# Nanobody design against a cyanobacterial Xre/MbcA/ParS-like antitoxin

The target was the antitoxin Xre/MbcA/ParS-like toxin-binding domain-containing protein from Cyanophyceae.

Target sequence: MNALPLLAKEPALPIFTGGSISLKKLAEFMGVDRSVLAKIIQRDVRTVERDIASQSVGKRLQPLVYALKMLFELTNGDRDEIQRWLREPLIEWRGLSPLDCLTADKIDAVVNLVERIYHADSAGY

Starting nanobody (numbered sequentially, as is the target): QVQLVESGGGLVRPGGSLRLSCAASGSIANMPFLGWYRQAPGKQRELVARIMPDGSANYADSVKGRFTISRDNAKNAVYLQMNSLKPEDTAVYYCNAQSLFGAGKQYWGQGTQVTVSS

Predicted starting complex, target first:
């Protein structure tokens, strides 16, 4: 059962400006260079430099925003912990990190992992 | 590396109360879930209660209104207050912590026996 965004009960992620996703704030939140975020969204880095996500970029970002909202709740808003999590190499992914998966267009793997943790799925090890 | 040690189990009559404690030997401050599970003989381990970092808690239907989970990050501890105990609550109770890291690695205590008997 896919839960559509399990929303933090505000405060919202600090990645918005005027209700739109700020790509610069998103990169800062994730602790990644703008070129890395550009690779994640599969756009030229100039898209990130323009900052405000278009409708199409926003749609592409929805799974990532969903995962980040869950991580924000799970860490009680600790951005440093989220950034460390994104970089942890995982044995079950043969040394790839969540960030590696994001840049390789495998966001679904990252979302599934976060959902497993978020729901405390005891079928895990 | 987190080690969990439960205490507070024992024998109690129906209607009685017990308070279980779980002492952790590592930081639990940023673990998303801390919880209590129980396992009666011949049965599968089941979730009893779990608590989120923000203090919100979930309970098994069979214990709602009778059990209260709490956490004290300063003392590195998790508690389960069990009131109005029934013979059906007889089980080994396990403390559980789930990390954000290691793909959601879980840590378990050794268990403490709770026996509710006339």
């Amino acid at each position: 059962m896919n839960a559509l965004p399990l929303l933090a009960k505000e405060p919202a992620l600090p990645i918005f400006t005027g209700g739109s996703i700020s790509l610069k704030k998103l990169a800062e939140f994730m602790g990644v260079d703008r070129s890395v975020l550009a690779k994640i969204i599969q756009r030229d880095v100039r898209t990130v430099e323009r900052d405000i996500a278009s409708q199409s970029v926003g749609k592409r970002l929805q799974p990532l925003v969903y995962a980040l909202k869950m991580l924000f709740e799970l860490t009680n808003g600790d951005r440093d912990e989220i950034q460390r999590w994104l970089r942890e190499p995982l044995i079950e992914w043969r040394g790839l990190s969540p960030l590696d998966c994001l840049t390789a267009d495998k966001i679904d793997a990252v979302v599934n992992l976060v959902e497993r943790i978020y729901h405390a799925d005891s079928a895990g090890y | 590396q987190v080690q969990l040690v439960e205490s507070g189990g024992g024998l109690v009559r129906p209607g009685g109360s017990l308070r279980l404690s779980c002492a952790a030997s590592g930081s639990i401050a940023n673990m998303p879930f801390l919880g209590w599970y129980r396992q009666a003989p011949g049965k599968q381990r089941e979730l009893v209660a779990r608590i989120m970092p923000d203090g919100s808690a979930n309970y098994a239907d069979s214990v709602k209104g009778r059990f209260t989970i709490s956490r004290d990050n300063a003392k590195n501890a998790v508690y389960l207050q069990m009131n109005s105990l029934k013979p059906e609550d007889t089980a080994v109770y396990y403390c559980n912590a789930q990390s954000l890291f290691g793909a959601g690695k879980q840590y378990w205590g050794q268990g403490t026996q709770v026996t509710v008997s006339s």

Every structure and binding outcome described here was predicted by computation, and none was measured.

## CDR2 and CDR3 against the target helices

Pro53→Asp, in CDR2 of the binder, was predicted to be a large impairment. The proline had only grazed target Glu73, Leu74 and Asn76, and with aspartate there the binder could not be placed reliably. Target Glu73, Asp78 and Glu81 make this stretch acidic, so charge repulsion was a likely cause. The starting design remained the current lead.

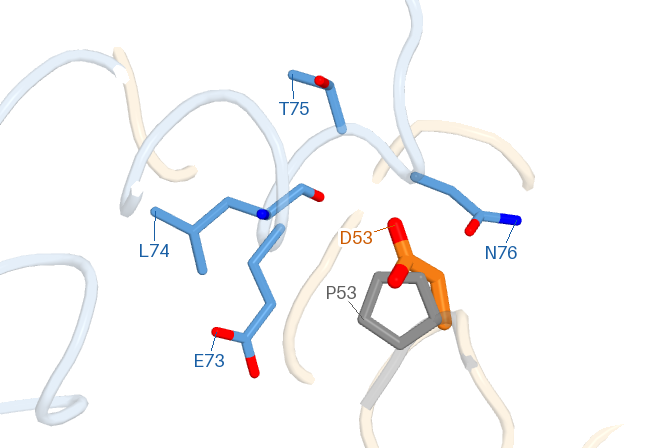
Pro53→Asp laid onto the earlier design's pose, with the old side chain in gray, the new one in orange and target Glu73, Leu74, Thr75 and Asn76 in blue. These views use one predicted model apiece and draw its polar contacts as dashes; the description keeps to bonds found in a majority of the models.

For the Phe101→Trp mutant, in CDR3, the computed verdict was a far poorer binder. Phe101 had rested against target Glu81, Arg84, Trp85 and Glu88, whereas the mutant had no dependable binding mode. Tryptophan kept the aromatic character, which suggested that its larger double ring did not fit the available space. The mutation was dropped.

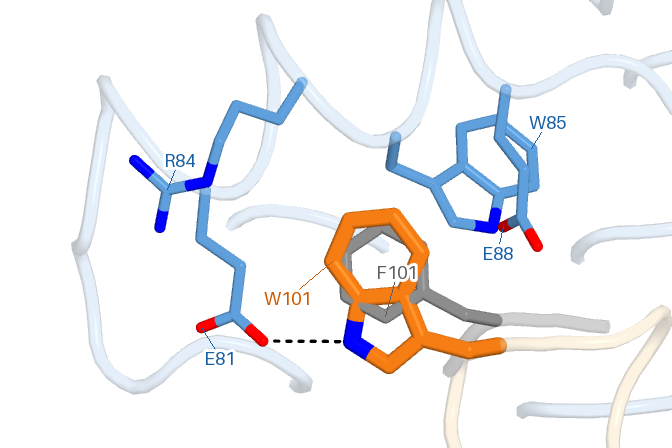
Phe101→Trp with target Glu81, Arg84, Trp85 and Glu88.

Predicted binding with Ala103→His, also in CDR3, worsened sharply. The alanine had made only glancing contact with target Glu88, Leu90, Glu92, Leu113, Arg116 and Ile117, and the histidine mutant gave no trustworthy complex. A methyl group with such close neighbours may have left little room for an imidazole ring. Ala103 was kept.

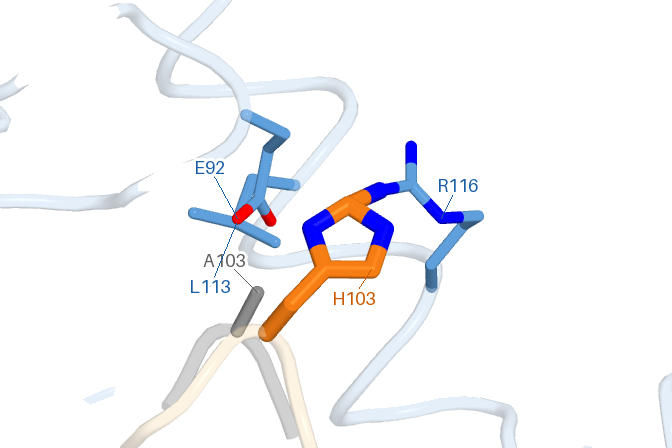
Ala103→His with target Glu92, Leu113 and Arg116.

Leu100→Arg, in CDR3, appeared highly detrimental to modelled binding. The leucine had nestled against target Leu71, Trp85 and Ile117, with a hydrogen bond from its backbone to Trp85. With arginine, the binder's position became uncertain. Burying a charge among hydrophobic side chains costs it favorable interactions with water, which probably contributed, and the current lead was unchanged.

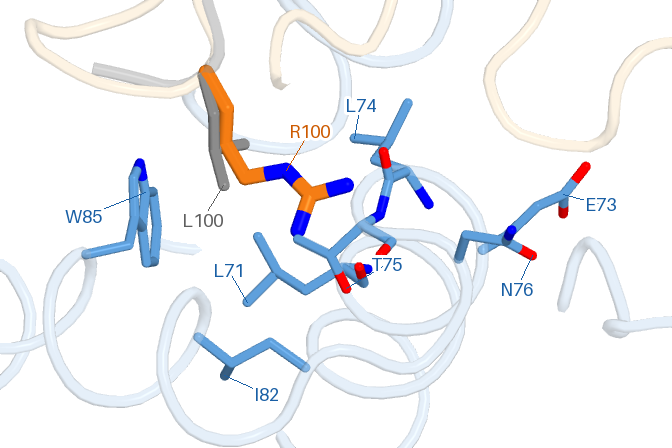
Leu100→Arg laid onto the earlier design's pose, with target residues including Leu71, Leu74, Ile82 and Trp85.

Phe101→Ser came out of the prediction as a severe impairment. No credible arrangement replaced the one in which the phenyl ring had lain against target Glu81, Arg84, Trp85 and Glu88. Even charged residues offer a ring some nonpolar surface along their carbon chains, and serine was presumably too small and polar to use it. Together with the tryptophan result, this pointed to a site that suited the size and shape of phenylalanine, which stayed.

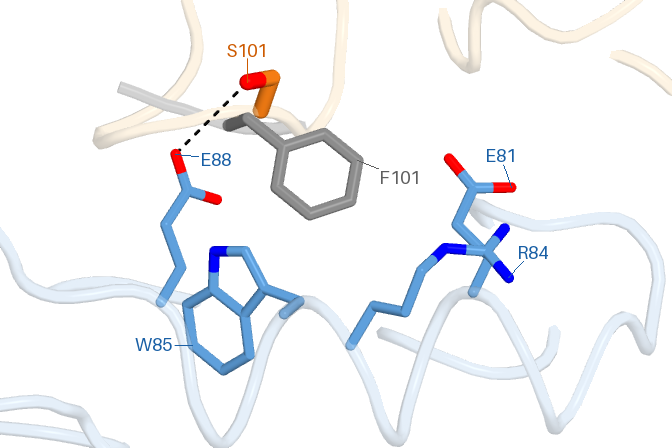
Phe101→Ser with target Glu81, Arg84, Trp85 and Glu88.

## CDR2 near target Glu73 and CDR3 near target Ile117

For the Asp54→Ser mutant, in CDR2, the predicted verdict was an improved binder. Asp54 had held its negative charge close to that of target Glu73. The neutral serine merely brushed target Asn76, while binder Met52 gained packing against target Leu74. Because serine made so little contact itself, the benefit probably came from relieving repulsion and letting the neighbouring methionine settle. This mutant became the current lead.

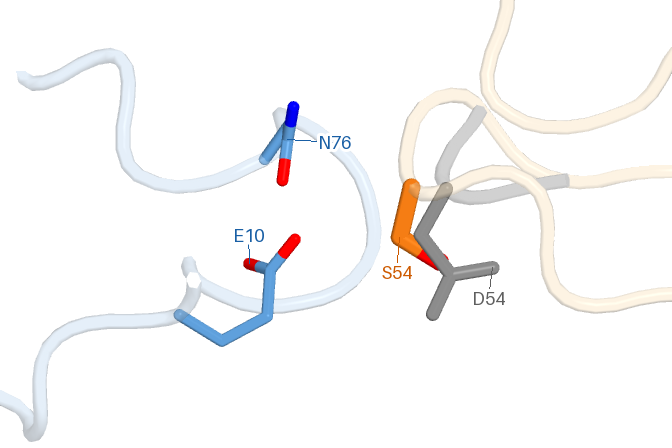
Asp54→Ser with target Glu10 and Asn76.

Computed binding with Ser99→Thr, in CDR3, held at about the level of the current lead. The serine had just reached target Ile117, and threonine made no persistent contact with the target. The extra methyl group seemed to be tolerated without adding anything, so the mutation was not carried forward.

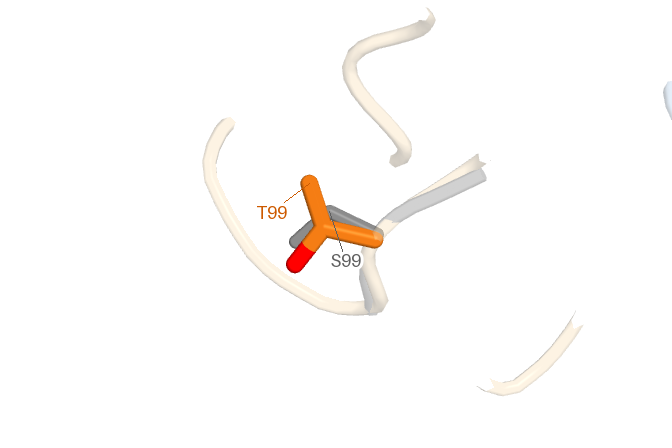
Ser99→Thr, with no target residue near enough to be drawn.

Ser99→Ile appeared strongly detrimental to predicted binding. Serine's faint contact with target Ile117 gave way to a complex that could not be modelled with confidence. Losing that contact hardly explained the result, since threonine had lost it too. Both replacements branch at the beta carbon, so the greater bulk of isoleucine or its lack of a hydroxyl was the more plausible cause. Ser99 was retained.

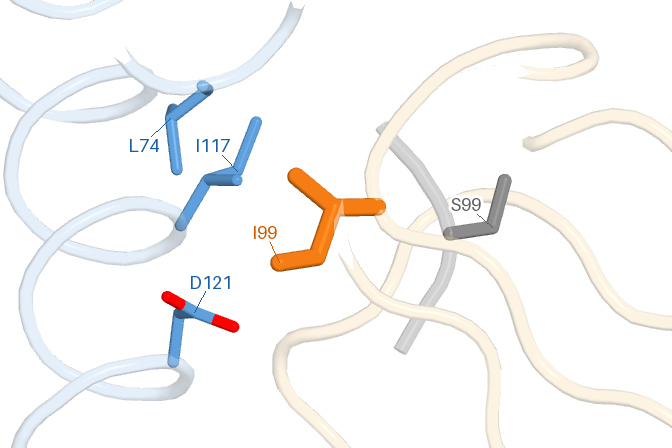
Ser99→Ile with target Leu74, Ile117 and Asp121.

## CDR1 and CDR2 along target Leu74 to Glu81

Pro32→Val, in CDR1, was a predicted improvement. Both residues leaned on target Leu74, so the contacts did not explain the gain. Valine kept a small hydrophobic side chain there while freeing the backbone from the proline ring, which may have let the loop sit more comfortably. The mutation joined Asp54→Ser in the current lead.

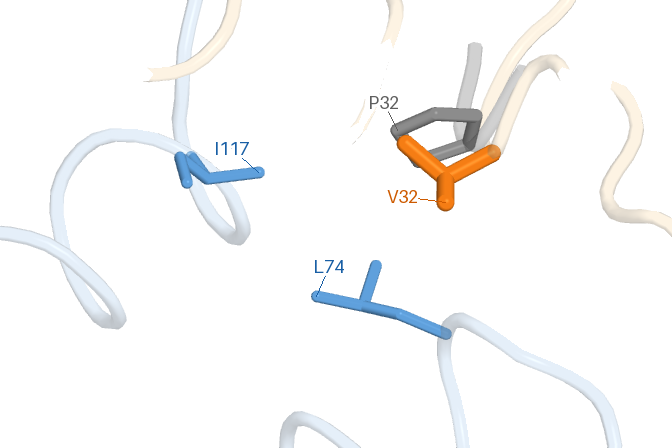
Pro32→Val with target Leu74 and Ile117.

For the Pro53→Arg mutant, the modelled verdict was a better binder. In the current lead, the proline had only skimmed target Leu74 and Asn76. Arginine formed a salt bridge with target Glu81, made a hydrogen bond to the backbone of Thr75 and lay against Thr75 and Asn76, and the binder shifted on the target. A long, positively charged side chain seemed to complement this acidic stretch, consistent with the poor result for aspartate at the same position. The mutation was carried forward alongside Pro32→Val/Asp54→Ser.

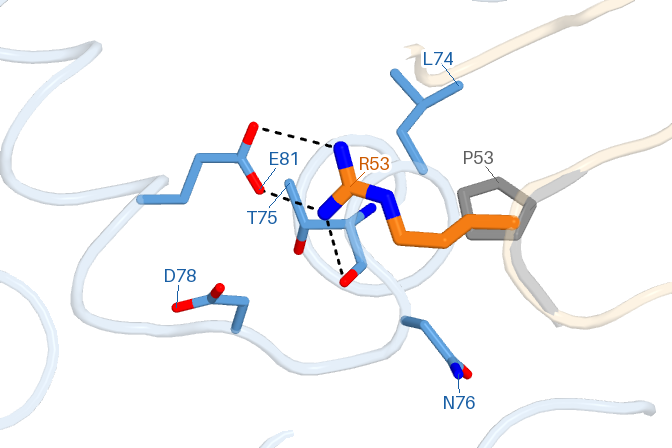
Pro53→Arg with target Leu74, Thr75, Asn76, Asp78 and Glu81.

## The hydrophobic patch around target Trp85 and its rim

Binding with Leu100→His was predicted to worsen greatly. In the current lead, Leu100 touched target Glu81 as well as Leu71, Trp85 and Ile117, and it retained its backbone hydrogen bond to Trp85. The histidine mutant found no well-defined placement. A flat, polar ring was probably a poor substitute for an aliphatic side chain on this patch, and the mutation was discarded.

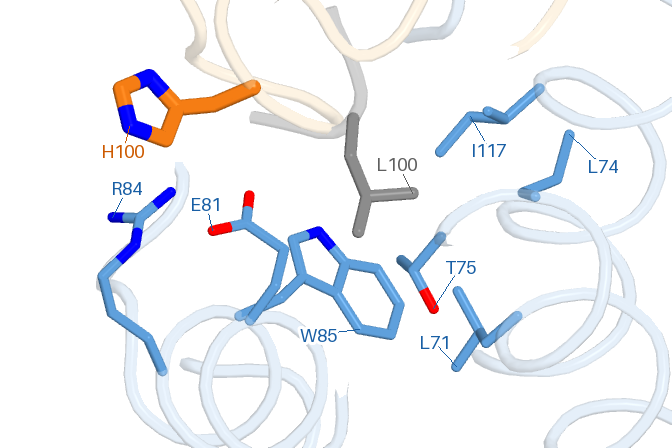
Leu100→His with target residues including Leu71, Glu81, Trp85 and Ile117.

Leu100→Arg, this time made in the current lead, again appeared very detrimental to computed binding. Leucine's contacts with target Leu71, Glu81, Trp85 and Ile117 gave way to an unreliable model of the complex. Neither the nearby negative charge of Glu81 nor the mutations gained in CDR1 and CDR2 seemed able to compensate. The current lead stood.

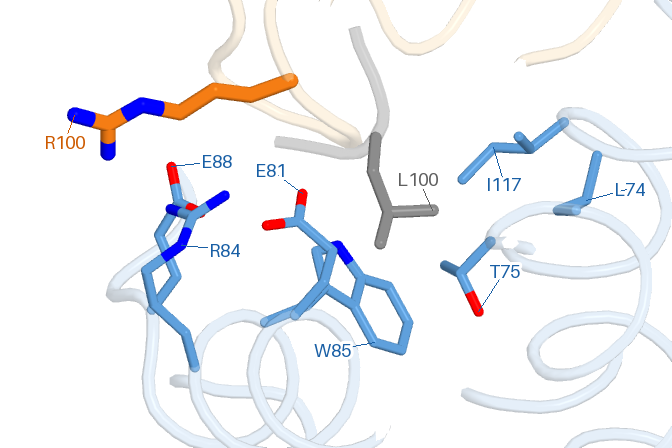
Leu100→Arg with target residues including Glu81, Arg84, Trp85, Glu88 and Ile117.

Phe33→Leu, in CDR1, was a wash in the predictions. Phenylalanine had contacted target Leu74 and Tyr118, whereas leucine reached only Leu74. Binder Met52 meanwhile exchanged its packing against target Leu74 for packing against Tyr118, which may have made up for the missing ring. With no clear gain, the current lead kept Phe33.

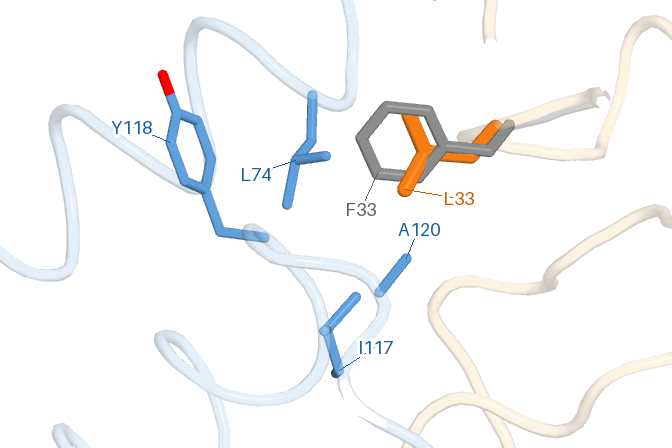
Phe33→Leu with target Leu74, Ile117, Tyr118 and Ala120.

For the Leu100→Asp mutant, the predicted verdict was a badly impaired binder. Where leucine had fitted among target Leu71, Glu81, Trp85 and Ile117, aspartate left the binding geometry unresolved. It offered less nonpolar surface and would have put a negative charge on a hydrophobic patch beside Glu81, either of which could have been costly. It was not adopted.

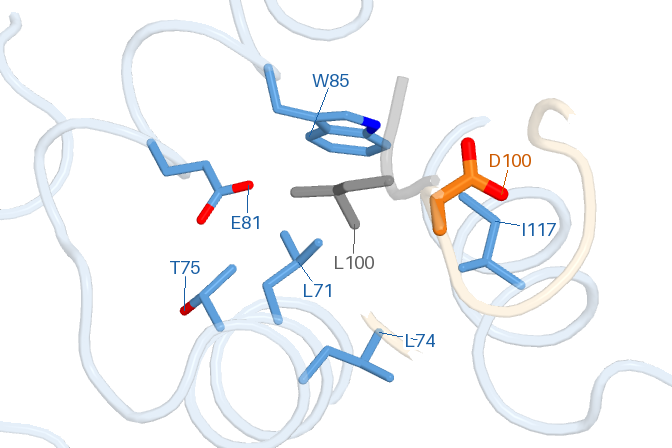
Leu100→Asp laid onto the earlier design's pose, with target Leu71, Leu74, Thr75, Glu81, Trp85 and Ile117.

Modelled binding with Leu100→Val worsened steeply. Although valine is also aliphatic, the mutant yielded no convincing complex. Being one carbon shorter and branched closer to the backbone, it may have been unable to span target Leu71, Trp85 and Ile117 as leucine had. Hydrophobicity alone therefore seemed insufficient at this position, and Leu100 stayed.

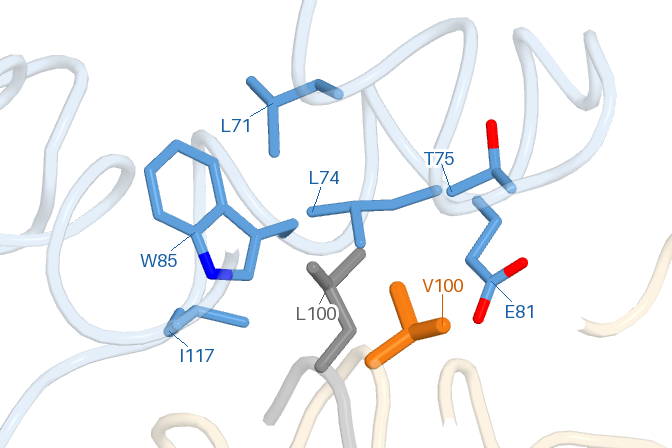
Leu100→Val laid onto the earlier design's pose, with target Leu71, Leu74, Thr75, Glu81, Trp85 and Ile117.

Arg53→His, in CDR2, appeared detrimental to predicted binding. Histidine still lay against target Asn76, but it lost the salt bridge to Glu81 and both the hydrogen bond and the packing at Thr75. Binder Leu100 also lost its contact with target Glu81. Histidine is shorter than arginine and mostly uncharged at neutral pH, so it probably lacked both the reach and the charge for these interactions. Arg53 was kept.

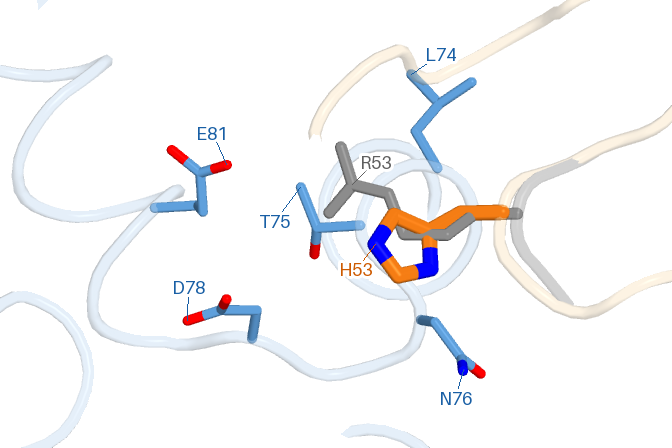
Arg53→His with target Leu74, Thr75, Asn76, Asp78 and Glu81.

## The whole interface

The best design overall was Pro32→Val/Pro53→Arg/Asp54→Ser. It was predicted to bind far better than the starting nanobody, and its interface was modelled with confidence.

Final sequence: QVQLVESGGGLVRPGGSLRLSCAASGSIANMVFLGWYRQAPGKQRELVARIMRSGSANYADSVKGRFTISRDNAKNAVYLQMNSLKPEDTAVYYCNAQSLFGAGKQYWGQGTQVTVSS

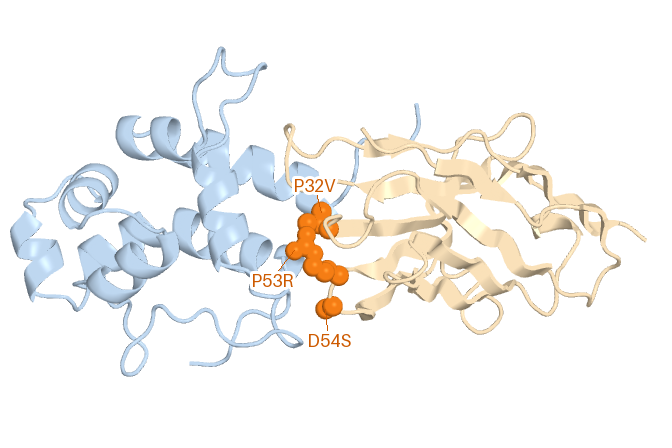
The whole final complex, with the target in pale blue, the binder in pale orange and the side chains of Pro32→Val/Pro53→Arg/Asp54→Ser as orange spheres.

The predictions favored a closely fitted CDR3 anchor around target Trp85. Binder Leu100 covered target Leu71, Glu81, Trp85 and Ile117, and binder Phe101 lay against target Glu81, Arg84, Trp85 and Glu88. The backbones of binder Leu100 and Gly102 added hydrogen bonds to target Trp85 and Glu88, respectively. Every replacement tried for the leucine or the phenylalanine fared far worse, including the chemically similar ones.

Around target Leu74, the predictions favored hydrophobic side chains at binder positions 32, 33 and 52. Valine was preferred to proline at 32, phenylalanine and leucine served about equally at 33, and Met52 contributed packing but was never varied. Facing the acidic stretch from target Glu73 to Glu81, they favored a long, positive arginine at binder position 53 and a small, neutral serine at 54.

The features to avoid, according to the predictions, were negative charge at binder positions 53 and 54, bulky replacements such as isoleucine at 99 or histidine at 103, and changes to the size, shape or polarity of Leu100 and Phe101.